How does a binder grip a surface made of strands and loops, where charged and polar side chains surround only a few greasy ones? Each polar group it covers gives up water and needs a partner in return. This is the problem posed by a site on a polyketide cyclase from Caldilineaceae, approached here with a 92-residue minibinder. Nothing is measured in a lab: structures and outcomes alike are computed.

The target: MTAPRFSVEATIQIHAATGAVWEKFRQVADWPRWNPEIVSARWLQGPPWEEDSVLELRHRSLFGRVVTTTAVIRMAASQDISSKTVVWESQGAGMVAVHTAQFSDNLGGCRLYARHTYHGWPALLLALLRGRQEAKLRQAMAALKAYVEQR

The starting binder: MKKDDEFTEVAEFRPKDKNGKELNGIVLKVLKYIDKETGEPYYDVKVFNMDTGDKETKPRLTKEELKKLIKKSIKDGYELIGADKDFDLDLN

Predicted complex (target, then binder):
């Protein structure tokens, strides 16, 4: 029997070079400076953004509580091409979550595609809150855009 | 004695549907290796499913095998989203 699955995704255009966007995003310790849902982020194990490295996130849940999760990098960003795709996976609250961020050249700037997929029985509950989850994702992406585009 | 070959990523692809929407959560990455013993290039194609986290690798493709696979992928709706400047498999 396949466990329940729920996904949200969004795309935005950022008016900055892909490399400039990636340089800001990859600095996970700075995530609280632009993402109001993140209290802190740090690498627990391994080099930043390499496969199998472990990231610790302290973040606000949908219900306002600060929770701590750990994530394992499943796909490292390339240093050889301009596009950057990273995937990280976390577990908690009876779910496995897979997170994707993809940065690519578009229209003289950067297209950011983001996707979050949740597996497990609690994902059925999250599906009831799809609008809130999508809004939270879009808000974080807009915040990164504002952060990168500021002078 | 086993030796790890060095690699570079040379291309990345994603599918789109006929309306321009993303078809699924698949990312296709092309890696180029140089065999340290022979100096000959070979290629891996990694297929990653962003929904499940599953990975599959099609290992040790020749340039011609890679060319065929990429042409088929483009015909099936995959879009090139990033490439190395020297990536030239006559994909026109």

Every swap is made in the binder, and each variant is compared with the template, the best design so far.

The binder's Phe48, on its third strand, rests against the target's Met75. Would the F48Y variant be predicted to bind better or worse than the template? Worse. Tyrosine still lies against Met75, but its hydroxyl finds no partner, so it may pay for shedding water and gain nothing.

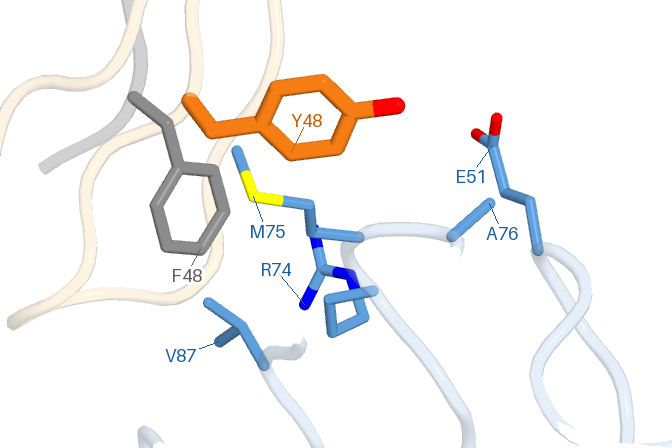
F48Y beside the target's Met75, Arg74 and Val87, with the old side chain gray, the new one orange and target residues blue. Dashes in these pictures mark polar contacts in a single prediction; the discussion ignores those that don't recur across predictions.

The binder's Glu9 hydrogen-bonds to the target's Ser78, packs against Ser78 and Ile81, and bonds through its backbone to Asp80. Is the E9K variant expected to bind worse? Yes, worse. No reliable pose emerges. Lysine cannot accept hydrogen bonds as a carboxylate does, which may matter along this target loop.

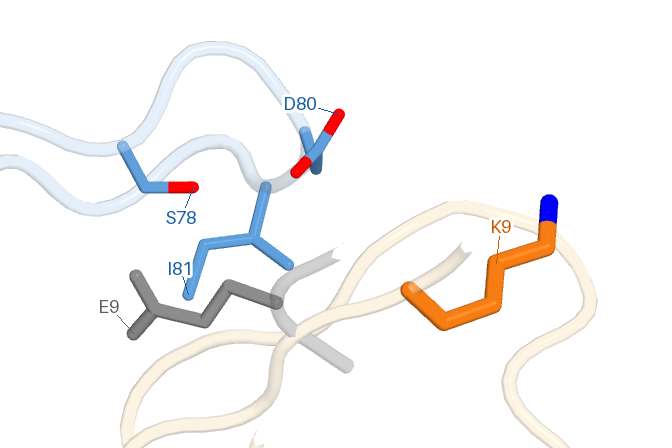
E9K laid onto the earlier pose, with the target's Ser78, Asp80 and Ile81.

The binder's Ile81, on the fifth strand, leans on the target's Gln102. Weaker or stronger in the prediction: the binder with I81S? Weaker. Its placement on the target becomes uncertain, probably because small, polar serine cannot fill the space that isoleucine occupies.

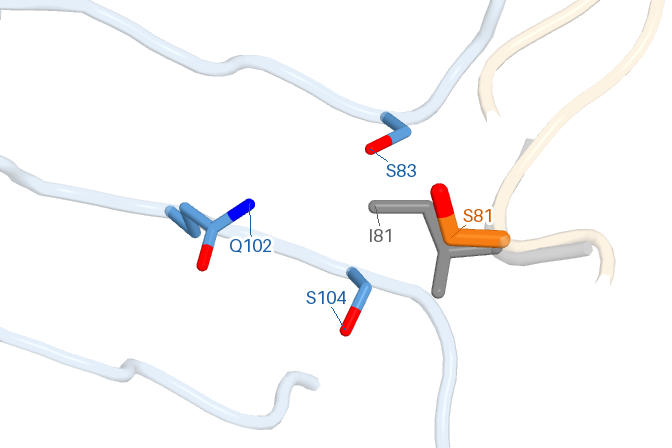
I81S with the target's Ser83, Gln102 and Ser104.

The binder's Lys29, on the second strand, lies against the target's Met75. Will K29R let the binder engage more strongly, as modelled? Yes, far more strongly, and this variant becomes the template. Arginine keeps Met75, reaches Ser78, and hydrogen-bonds to the backbone of the target's Ala76 and Thr85. Its flat guanidinium can donate bonds in several directions, apparently tying both stretches of backbone to one side chain. Nearby, the binder's Glu9 trades its Ser78 hydrogen bond for bonds to the backbone of the target's Gln79 and Asp80, coming close to Asp80's negative charge.

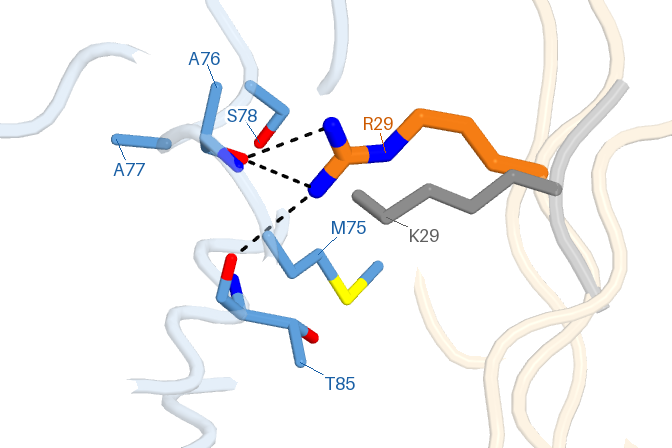
K29R with the target's Met75, Ala76, Ser78 and Thr85.

In a binder loop, Met50 touches the target's Thr100, Tyr113 and Arg115. Would the M50L variant be predicted to bind better or worse? Better, so the template takes on this swap. Leucine keeps Thr100 and Arg115 but loses Tyr113, so the contacts alone do not explain the gain. Its lower flexibility may help.

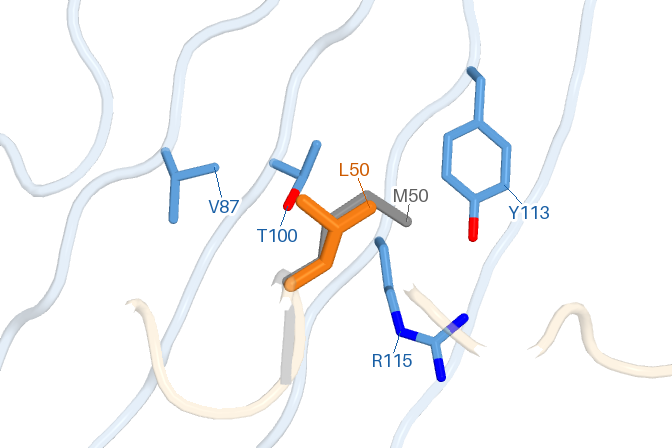
M50L with the target's Thr100, Tyr113 and Arg115.

Gly25, in another binder loop, only grazes the target's Arg115. Is the G25Q variant expected to bind worse? Yes, much worse. Glutamine does pack against Arg115, so an added contact is no guarantee of a gain. The loop may need a backbone shape that glycine adopts more easily.

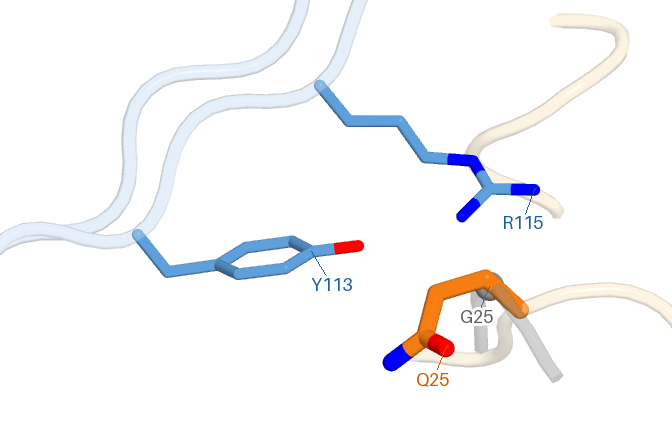
G25Q with the target's Tyr113 and Arg115.

The binder's Lys21, in the same loop, makes faint contact with the target's Glu9. Weaker or stronger in the prediction: the binder with K21D? Weaker. Aspartate holds no lasting contact with the target. Reversing the charge near a glutamate may turn a mild attraction into repulsion.

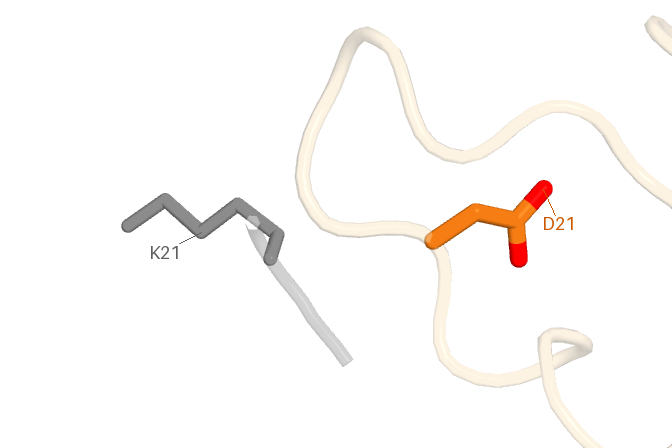
K21D, with the old binder laid onto the new pose and no target residue close enough to draw.

The binder's Gly53, on the fourth strand, hydrogen-bonds through its backbone to the target's Arg74. Will G53D let the binder engage more strongly, as modelled? No, far less strongly. The complex has no dependable pose. Aspartate might seem a natural partner for arginine, but there may be no room for a side chain where the backbone comes this close.

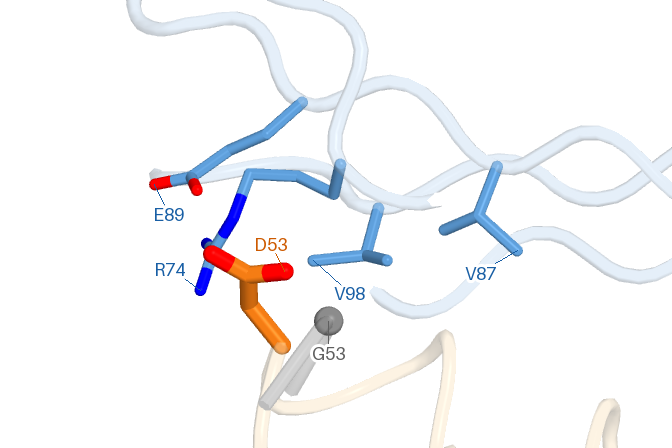
G53D laid onto the earlier pose, with the target's Arg74, Val87, Glu89 and Val98.

The binder's loop residue Asp51 forms salt bridges with the target's Arg5 and Arg115, hydrogen-bonds to Thr117, and bonds through its backbone to His119. Would the F51 substitution, D51F, be predicted to bind better or worse? Far worse. No trustworthy pose remains. A bulky, uncharged ring can replace neither the salt bridges nor the side-chain hydrogen bond, which likely accounts for the loss.

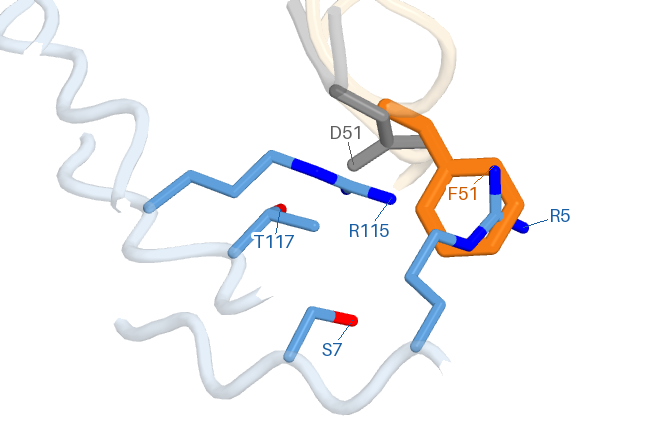
D51F laid onto the earlier pose, with the target's Arg5, Ser7, Arg115 and Thr117.

The next variant combines E9D, R14F and D84Q. The binder's Glu9 bonds to the backbone of the target's Gln79 and Asp80, close to Asp80's charge. Binder Arg14 hydrogen-bonds to the target's Gln102 and packs on Tyr113, near the like-charged Arg111, while binder Asp84 just brushes the target's Asp80 and Ile81. Is this variant expected to bind worse? No, better, and all three swaps enter the template. Asp9 keeps the Gln79 bond and packs against the target's Ser78 and Ile81, no longer crowding Asp80. Phe14 lies against Gln102 and Tyr113, and Gln84 remains peripheral. Relief of like-charge repulsion is a plausible reason, but no single swap can be credited.

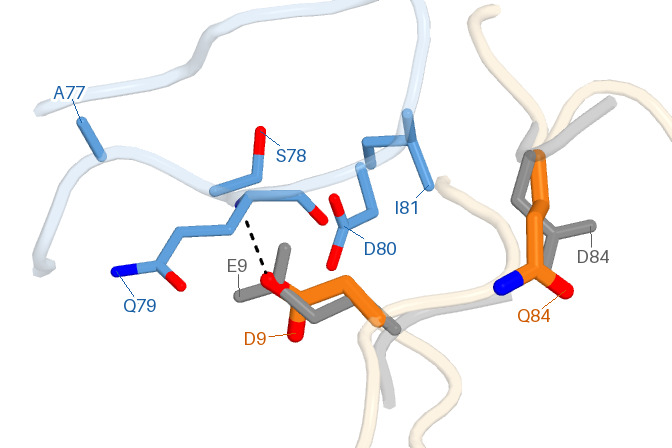
E9D and D84Q beside the target's Ser78, Gln79, Asp80 and Ile81.

The binder's Arg29 packs against the target's Met75 and Ser78 and bonds to the backbone of Ala76 and Thr85. Weaker or stronger in the prediction: the binder with R29L? Much weaker. The binder finds no settled position. Leucine could suit a methionine neighbor, but it donates no side-chain hydrogen bonds, which suggests that those bonds are central to arginine's role.

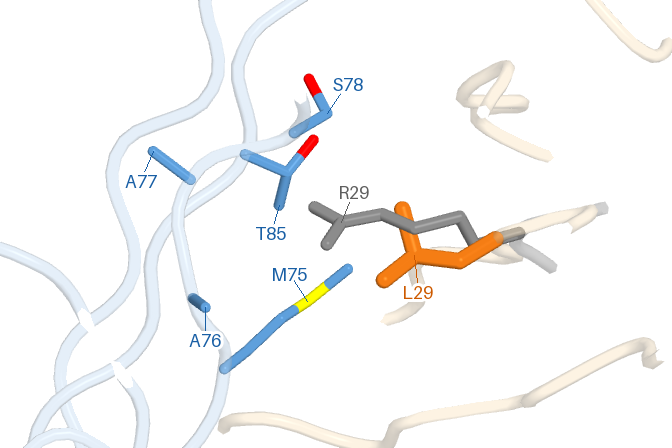
R29L laid onto the earlier pose, with the target's Met75, Ala76, Ser78 and Thr85.

The binder's Ile81 now rests on both Ser83 and Gln102 of the target. Will I81D let the binder engage more strongly, as modelled? No, far less strongly. Aspartate only skims these residues and Ser104. Farther off, the binder's Glu22 loses its salt bridge to the target's Arg115, and both Glu22 and Leu23 lose contacts with the target's Glu9. A short, charged group seems a poor substitute for nonpolar packing.

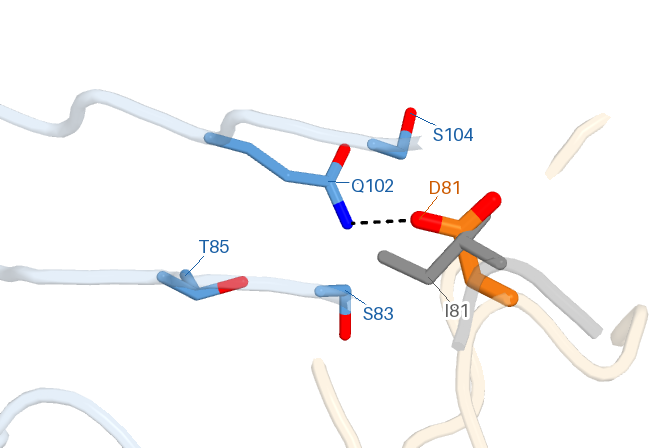
I81D with the target's Ser83, Thr85, Gln102 and Ser104.

Take the same binder Ile81, against the target's Ser83 and Gln102. Would the I81M variant be predicted to bind better or worse? Worse. Methionine keeps Gln102 but loses Ser83, and the binder's Glu22 lets go of the target's Ser7, Glu9 and Arg115. With serine and aspartate also falling short, this position appears to need isoleucine's branched shape as well as its greasiness.

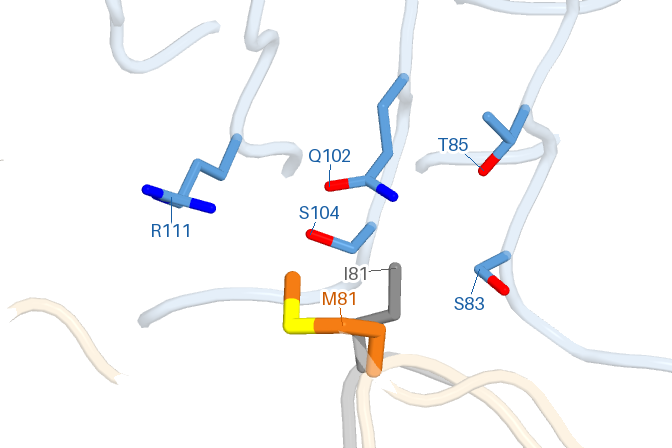
I81M with the target's Ser83, Gln102, Ser104 and Arg111.

The binder's loop residue Asn24 hardly reaches the target's Arg115. Is the N24A variant expected to bind worse? No, about equally, and the template stays. Alanine is just as marginal, though the binder's Glu22 gains some packing on Arg115. The asparagine side chain probably contributes little.

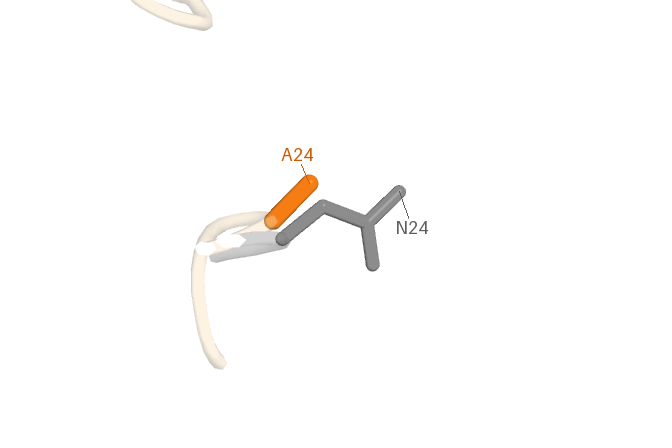
N24A, with no target residue close enough to draw.

Now consider E12D, L23A and F48L together. The binder's Glu12 hydrogen-bonds to the target's Ser83 and Thr85 and packs on Ile81. Binder Leu23 lies against the target's Glu9 and Tyr113, with backbone bonds to Glu9 and Arg115, and binder Phe48 rests on the target's Met75. Weaker or stronger in the prediction: the binder with all three? Much weaker. No convincing pose is found. Each swap shrinks a contacting side chain, so lost reach and packing are likely, but the blame cannot be divided.

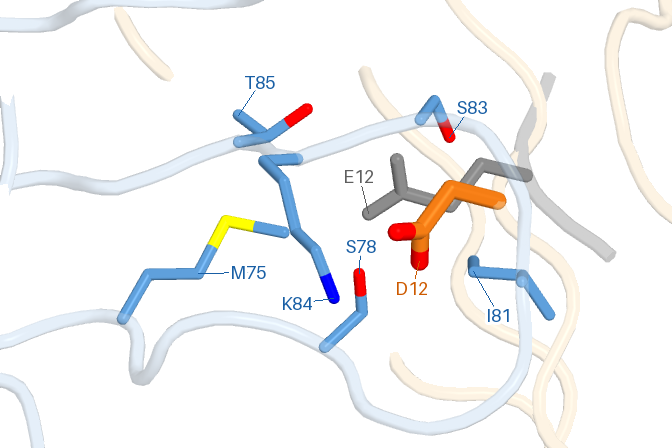
E12D laid onto the earlier pose, with the target's Ile81, Ser83 and Thr85.

The binder's Leu23 meets the target's Glu9 and Tyr113 with its side chain, and Glu9 and Arg115 with its backbone. Will L23H let the binder engage more strongly, as modelled? No, about as strongly, so leucine stays. Histidine preserves these contacts and adds a hydrogen bond to Glu9. That bond may only repay the cost of taking a polar ring out of water.

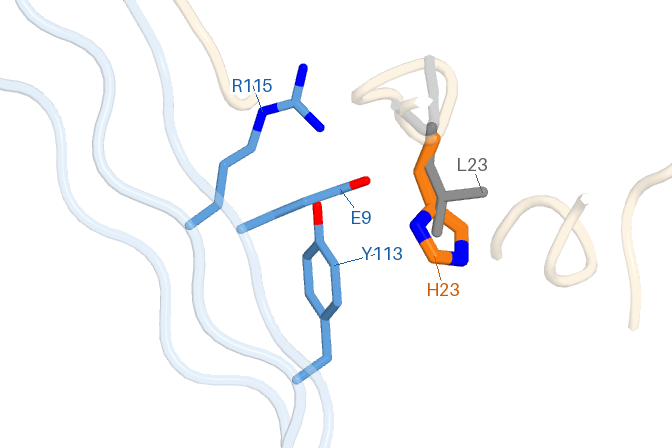
L23H with the target's Glu9, Tyr113 and Arg115.

Return to the binder's Arg29, which touches the target's Met75 and Ser78 and bonds to the Ala76 and Thr85 backbone. Would the R29W variant be predicted to bind better or worse? Far worse. The binder adopts a different pose, with tryptophan against the target's Arg74, Met75 and Val87 and both backbone bonds gone. Bulk evidently cannot replace arginine's reach and hydrogen bonding.

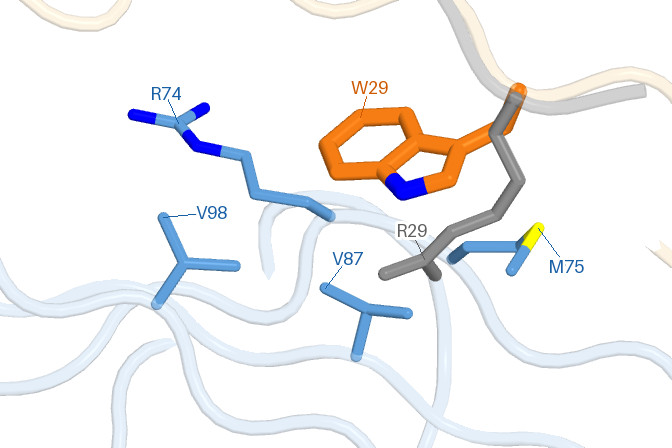
R29W, with the old binder laid onto the new pose, beside the target's Arg74, Met75, Val87 and Val98.

The best design overall carries K29R, M50L, E9D, R14F and D84Q. It is predicted to bind far better than the starting design, with a confidently modelled interface.

Its sequence: MKKDDEFTDVAEFFPKDKNGKELNGIVLRVLKYIDKETGEPYYDVKVFNLDTGDKETKPRLTKEELKKLIKKSIKDGYELIGAQKDFDLDLN

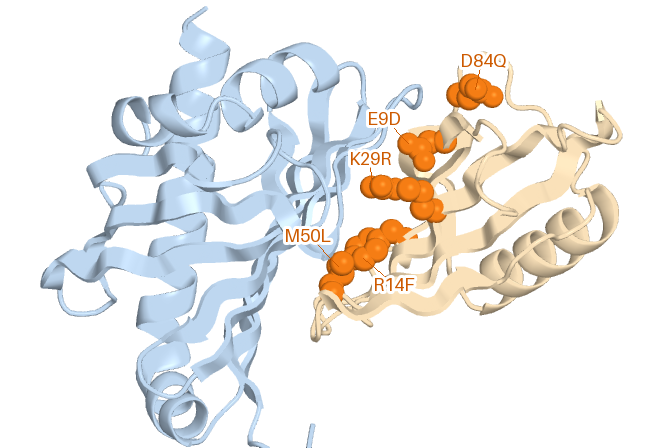
The whole final complex, with the target pale blue, the binder pale orange and side chains that differ from the start as orange spheres.

What, then, does this target want? The predictions favor two polar anchors on the binder: arginine at 29, bonding to the backbone of the target's Ala76 and Thr85, and aspartate at 51, between the target's Arg5 and Arg115. Around them they favor well-fitted nonpolar side chains: phenylalanine at 48 on the target's Met75, leucine at 50 on Thr100, and isoleucine at 81 on Ser83 and Gln102. Binder Asp9, Phe14 and Gln84 are favored as a set, and binder Glu12 and Glu22 supply further polar contacts, though neither is tested alone.

The binder tolerates histidine at 23 and alanine at 24. The predictions favor keeping glycine at 25 and 53, and avoiding lysine at 9, aspartate at 21, an unpaired hydroxyl at 48, and any trade of a polar anchor for greasy bulk.